# Nanobody replacements against a phosphopantetheine-binding protein

The target was a phosphopantetheine-binding protein from Terasakiella pusilla.

Target sequence: MTKQMTREEVTEFLFSKEWVPGVTLDESSLDKTFSEVGLDSLDLLNVIVEFEDELEIDIDINGEENISTLNNVIDLILRIQADPKIQQVG

Starting nanobody, numbered sequentially along the chain: QVQLVESGGGLVQAGGSLRLSCAASGFTRPIRLTYWYRQAPGKEREWVAAIYYSMDFTEYADSVKGRFTISRDNAKNTVYLQMNSLKPEDTAVYYCYVYSGGSYWGQGTQVTVSA

Modelled complex:
Amino acid sequence: MTKQMTREEVTEFLFSKEWVPGVTLDESSLDKTFSEVGLDSLDLLNVIVEFEDELEIDIDINGEENISTLNNVIDLILRIQADPKIQQVG
Amino acid sequence: QVQLVESGGGLVQAGGSLRLSCAASGFTRPIRLTYWYRQAPGKEREWVAAIYYSMDFTEYADSVKGRFTISRDNAKNTVYLQMNSLKPEDTAVYYCYVYSGGSYWGQGTQVTVSA
Repeated sequence: MTKQMTREEVTEFLFSKEWVPGVTLDESSLDKTFSEVGLDSLDLLNVIVEFEDELEIDIDINGEENISTLNNVIDLILRIQADPKIQQVG
Repeated sequence: QVQLVESGGGLVQAGGSLRLSCAASGFTRPIRLTYWYRQAPGKEREWVAAIYYSMDFTEYADSVKGRFTISRDNAKNTVYLQMNSLKPEDTAVYYCYVYSGGSYWGQGTQVTVSA
């Protein structure tokens, strides 16, 4: 059975994690850039990887040009998990 | 059970090259990410390079761009760090870090670059 998350669940997953010590994410963070909230490009990779693990899918970001805010990440996760070609965990 | 084994460290003269290996075994979940970190004596551990497995997406710390290359061999479940034009400032213990259902660290391999 493929695990899927609602937008609310994806958002809460992001808010529940301490990606960087001392950085707290909340609703006001969603439209800020990663830099503005204190996250760097490595932190983006960690976010993507933890979603890959939670959802048990592969997420290819190389074709994604506008992944600069938390909302961009949420939109990506929702789109990828809804794609019928995205693989089930065996 | 899960193991990360770094190798390839050693003593080299400035301007020389080394190739580090991080061999992974015993993982039951896909490896999604490998980083190389390094730690010089008396300093905090610093990130050096990253490879993201879903695509061959790589990133480097500014201090090593153009000199170091991260790569992987899926058949051997091994990630490499090719280090060229080495400087004494590159002297450190080098660690691999793997994310696969959690965070895993290797024991480290010493790189010493003499003037």

Nothing here was measured: all structures and binding effects are computational predictions.

## The three CDRs along the target's helix

Owing to S54R in CDR2, the predicted complex weakened. The binder's S54 had hydrogen bonded to target E52, whereas the arginine lay against target D58 and formed a salt bridge with it. A positive charge looks attractive beside so many carboxylates, but the new ion pair apparently did not make up for the lost hydrogen bond. The starting design remained the parent, the best design so far and the base for the next mutant.

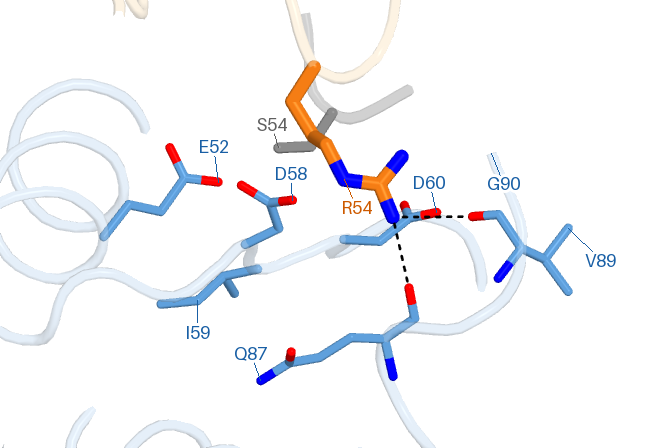
S54R near target E52, D58 and D60, with the old side chain in gray, the new one in orange and target residues in blue. Each close-up shows one of several predicted models, with close polar atoms joined by dashes; the text counts only contacts that most of the models share.

The Y99S mutant's predicted affinity for the target decreased. In the parent, this CDR3 tyrosine rested on target V49, E50 and D53, and with serine the complex could not be modelled reliably. Serine was probably too small to cover the valine and the carbon stems of the two acids, so Y99 stayed.

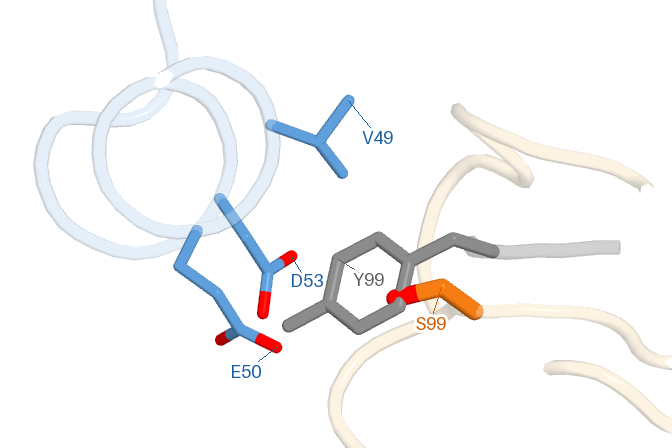
Y99S beside target V49, E50 and D53.

When Y35H was introduced in CDR1, the predicted verdict was a large impairment. The tyrosine had hydrogen bonded to target N46, and the mutant's placement was uncertain. Histidine can also form hydrogen bonds, but it is shorter and may not have reached the asparagine. It was dropped.

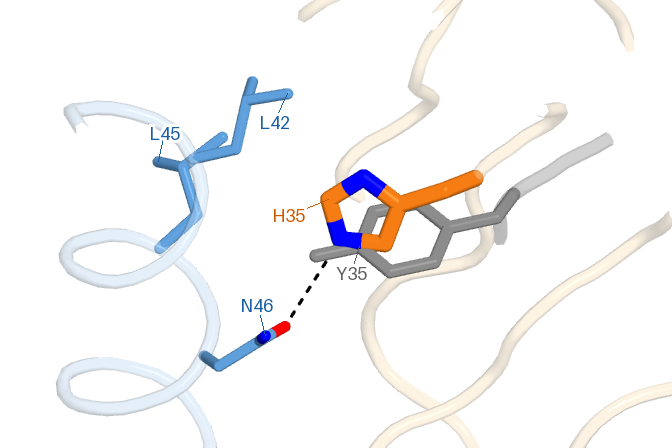
Y35H with target L42, L45 and N46.

As for S100P in CDR3, predicted binding improved. The serine had no consistent partner, while the proline sat against target D53. Contacts shifted elsewhere too: binder R29 packed against D53, and binder M55 left target D60 for I48 and gained a backbone hydrogen bond to N62. Binder R29 and G101 each lost a hydrogen bond to D53. Proline restricts the backbone and may have settled the loop in a useful shape. This mutant became the parent.

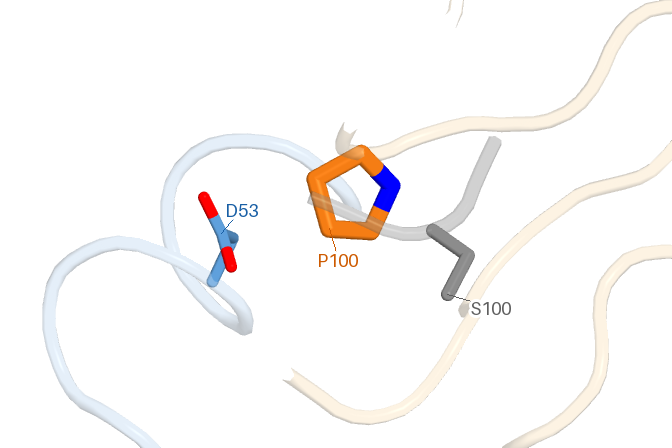
S100P next to target D53.

## CDR1 and CDR2 around target E52 and D58

For S54R on the new parent, the computed call was much weaker binding. The binder's serine now hydrogen bonded to both target E52 and D58 and nestled against D58. Arginine gave no dependable binding geometry, suggesting that a long side chain could not stand in for a compact hydroxyl between these acids. S54 was retained.

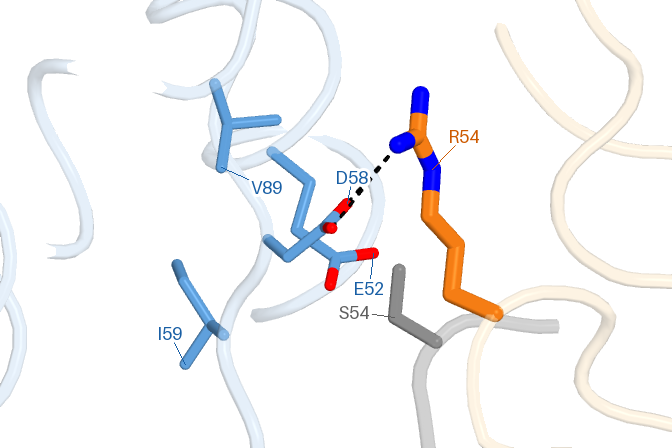
S54R with target E52, D58, I59 and V89.

With R32I, L33H and S54D together, the modelled complex weakened sharply. In CDR1, R32 had leaned on target E52, hydrogen bonded to the backbone of target I57 and formed a salt bridge with target D58. Its neighbour L33 only grazed target N46 and V49, while S54 had its bonds to E52 and D58.

No trustworthy pose emerged, and the parent stood. Removing a positive charge and adding a negative one beside an acidic surface plausibly hurt, though this mutant could not separate the effects of its three replacements.

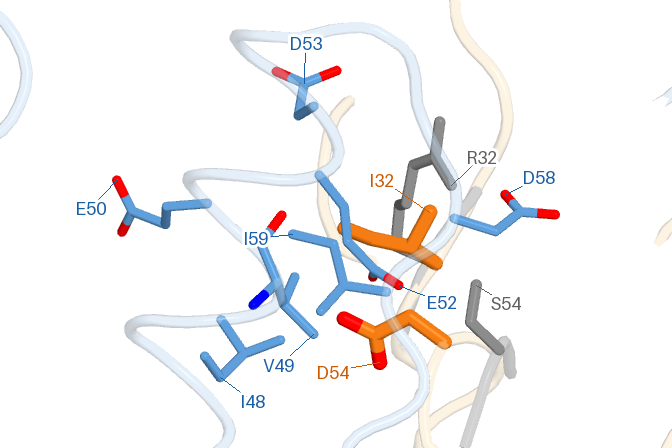
R32I and S54D near target E52, D53 and D58, with the mutant superimposed on the parent's pose.

The R32S mutant's predicted affinity fell steeply. Serine has neither the charge to pair with target D58 nor arginine's reach toward the target I57 backbone, and the model could not place the binder with confidence. Because this replacement came alone, it gave direct evidence that the arginine mattered. R32 stayed.

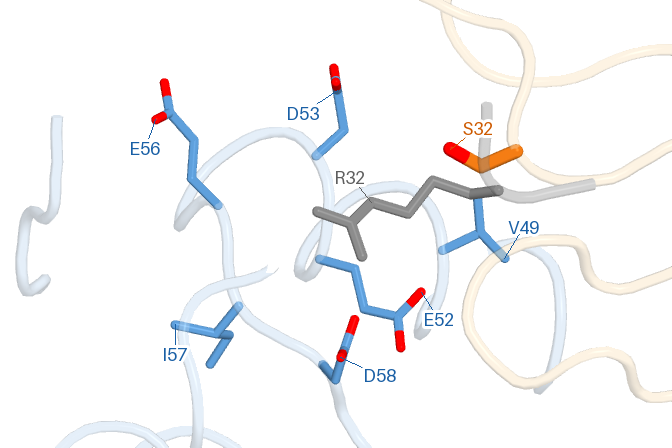
R32S facing target E52, I57 and D58.

When L33E, Y35F and S54K were introduced together, the forecast was severely impaired binding. These replacements put an acid where leucine had brushed target V49, removed the hydroxyl that bonded to target N46, and set a long cation in place of the serine between target E52 and D58. The resulting pose was too uncertain to read. Any of the three could have contributed, and none was kept.

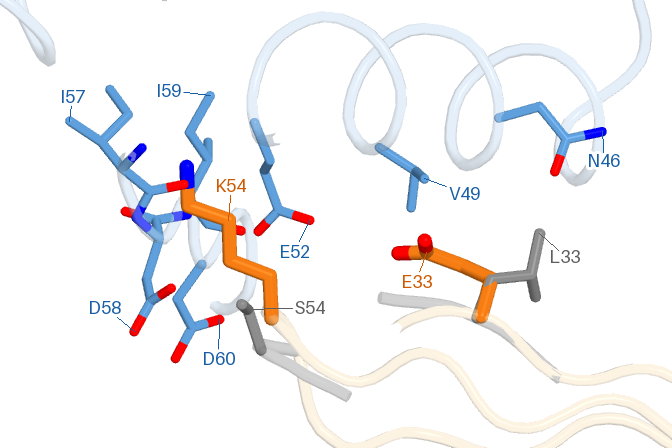
S54K and L33E near target N46, V49, E52 and D58, with the mutant overlaid on the parent's pose.

## The helix face at N46 and V49, and its acidic edge

In the case of Y35F alone, predicted binding suffered. Phenylalanine kept the ring but could not hydrogen bond to target N46, which it only skimmed. Binder R29 also lost its packing against target D53. Taken with Y35H, this suggested that the site wanted a polar group held at tyrosine's full length, and Y35 was retained.

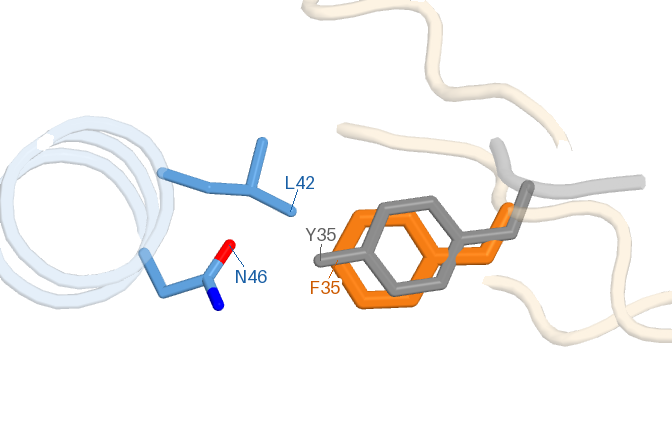
Y35F beside target L42 and N46.

The computed call on S54Q was far weaker binding than the parent's. Glutamine can donate hydrogen bonds, yet no convincing complex replaced the one in which serine bridged target E52 and D58. Since glutamine is neutral, the trouble at this position seemed to involve length and not simply charge. The parent was unchanged.

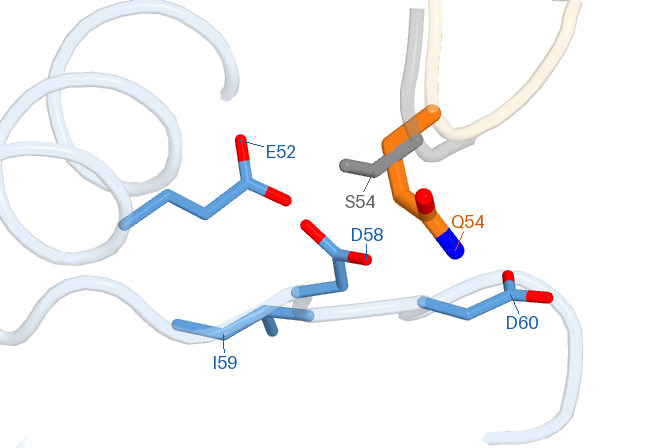
S54Q with target E52, D58, I59 and D60.

Owing to L33A in CDR1, the predicted complex strengthened. Leucine had made only marginal contact with target N46 and V49, and alanine kept just a light touch on V49. No new contact explained the gain. Trimming a side chain that contributed little may have let its neighbours seat more comfortably against the helix. L33A was carried forward.

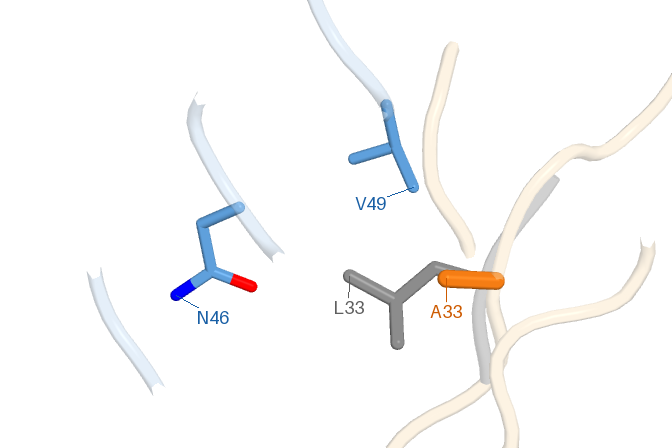
L33A opposite target N46 and V49.

The S54R mutant's predicted affinity, now on the A33 parent, decreased greatly. Serine's hydrogen bonds to target E52 and D58 again gave way to an unresolved pose. Whatever room alanine had freed in CDR1 did not appear to help arginine in CDR2, so the serine stayed.

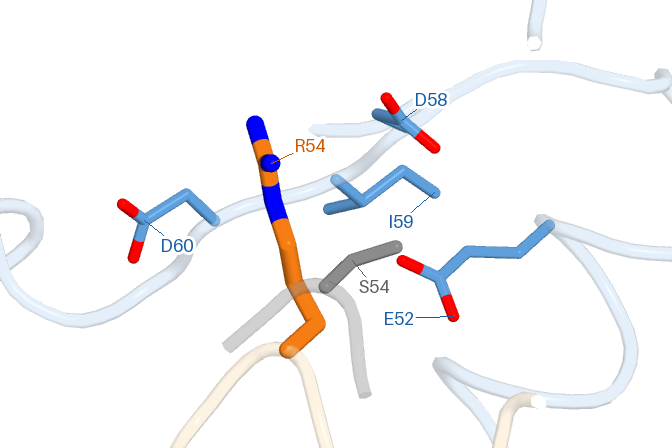
S54R near target E52, D58, I59 and D60.

## The hydrophobic patch at L45 and the rim at D53

When F57I was introduced in CDR2, the predicted verdict was an improvement. The binder's phenylalanine had lain against target L45, I61 and N62. Isoleucine kept the two hydrophobic partners and gave up the polar N62. A compact aliphatic side chain may have fitted this patch better than a flat ring, although the contacts alone did not establish why. This mutant became the parent.

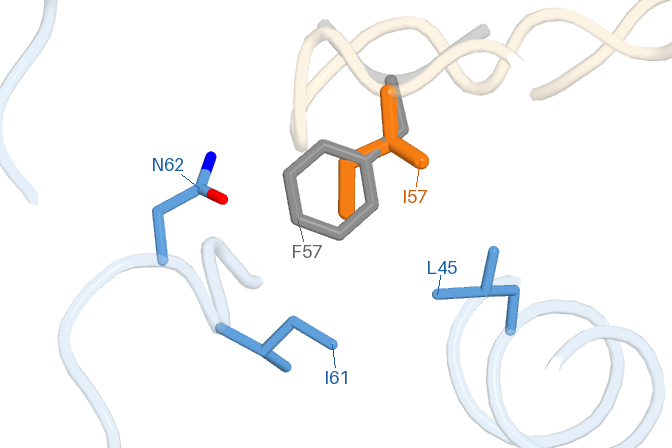
F57I with target L45, I61 and N62.

With M55L, Y99P and P100R combined, modelled binding suffered badly. In CDR2, M55 had packed against target L45, I48 and I61, with its backbone bonded to N62. In CDR3, Y99 had covered target V49, E50 and D53, and P100 had rested on D53.

The mutant had no credible docked arrangement and was discarded. Branched leucine might fit less well than flexible methionine, and moving the proline could have reshaped CDR3, but neither explanation was tested alone.

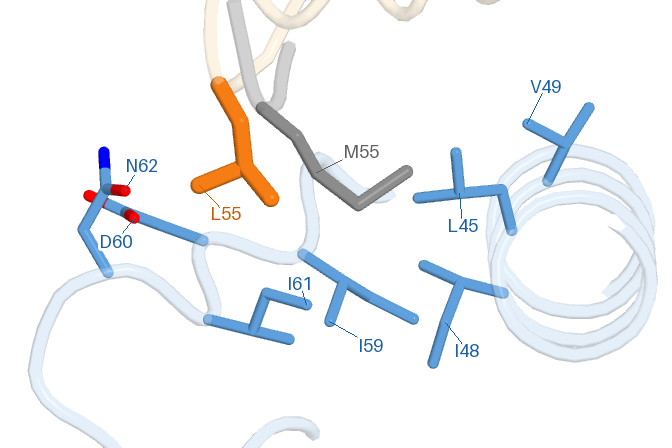
M55L among target L45, I48, I61 and N62.

For S54T, Y99L and P100T together, the computed call was stronger binding. Threonine at binder position 54 kept the hydrogen bond to target E52, lost the one to D58, and packed against D58 and D60. L99 covered the same target residues as tyrosine had, V49, E50 and D53, while T100 made only faint contact with D53.

Elsewhere, binder R29 regained its hydrogen bond to the target D53 backbone and added packing and a salt bridge with target E56. Binder R32 lost contact with target V49, and binder I57 with target I61. Threonine's small hydroxyl-bearing side chain and leucine's nonpolar bulk plausibly preserved what those two sites needed, but no single replacement could be credited. All three entered the parent.

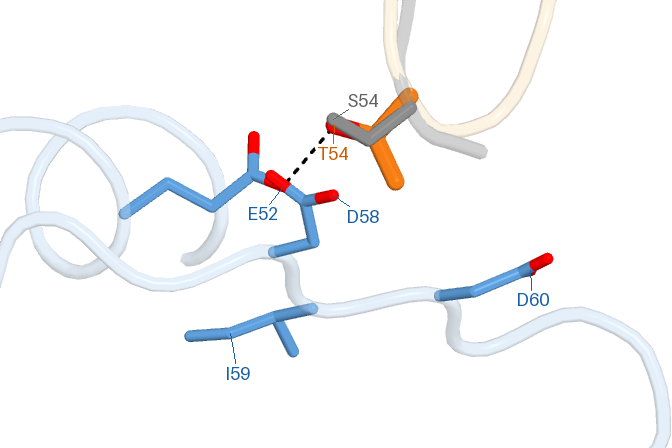
S54T beside target E52, D58 and D60.

With R29M in CDR1, the predicted complex stayed about as strong as before. Arginine had formed salt bridges with target D53 and E56, bonded to the D53 backbone and lain against E56. Methionine kept only the packing on E56. The lost polar contacts cost surprisingly little, perhaps because ion pairs at a rim compete with water. With no clear gain, R29 was kept.

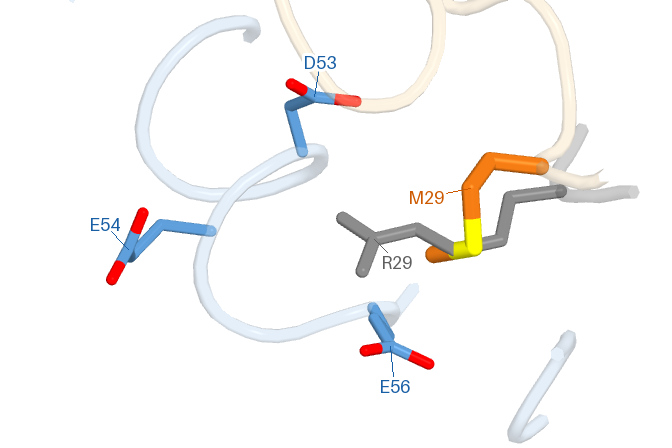
R29M near target D53, E54 and E56.

## What this target wants from a binder

The best design overall carried L33A, S54T, F57I, Y99L and S100T relative to the start. It had a confidently modelled interface and was predicted to bind far better than the starting nanobody.

Final sequence: QVQLVESGGGLVQAGGSLRLSCAASGFTRPIRATYWYRQAPGKEREWVAAIYYTMDITEYADSVKGRFTISRDNAKNTVYLQMNSLKPEDTAVYYCYVLTGGSYWGQGTQVTVSA

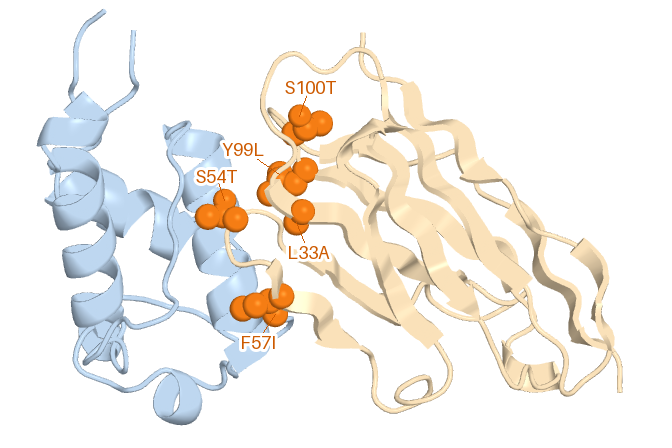
The whole final complex, with the target in pale blue, the binder in pale orange and side chains that differ from the start as orange spheres.

The predictions favored nonpolar cover for the target's L42, L45, I48, V49 and I61. Binder W47, Y52, M55, I57 and L99 supplied most of it, although W47 and Y52 were never varied and M55 changed only in combination. Isoleucine did better than phenylalanine at binder position 57. Position 99 seemed to need hydrophobic bulk without requiring a ring, and position 33 did better with alanine than leucine.

Among the binder's polar contacts, the predictions favored tyrosine at 35 for target N46, arginine at 32 for target E52, D58 and the I57 backbone, and serine or threonine at 54 for target E52. In CDR3, the backbones of G101 and G102 bonded to target D53. Proline beat serine at binder position 100, but the best design managed with threonine, and position 29 tolerated the loss of its charge.

The changes to avoid, by these predictions, were shrinking binder position 32 or 99 to serine, removing the hydroxyl of Y35, and putting a long or charged side chain at binder position 54. Acidic as this surface was, positive charge was favored only where it fitted.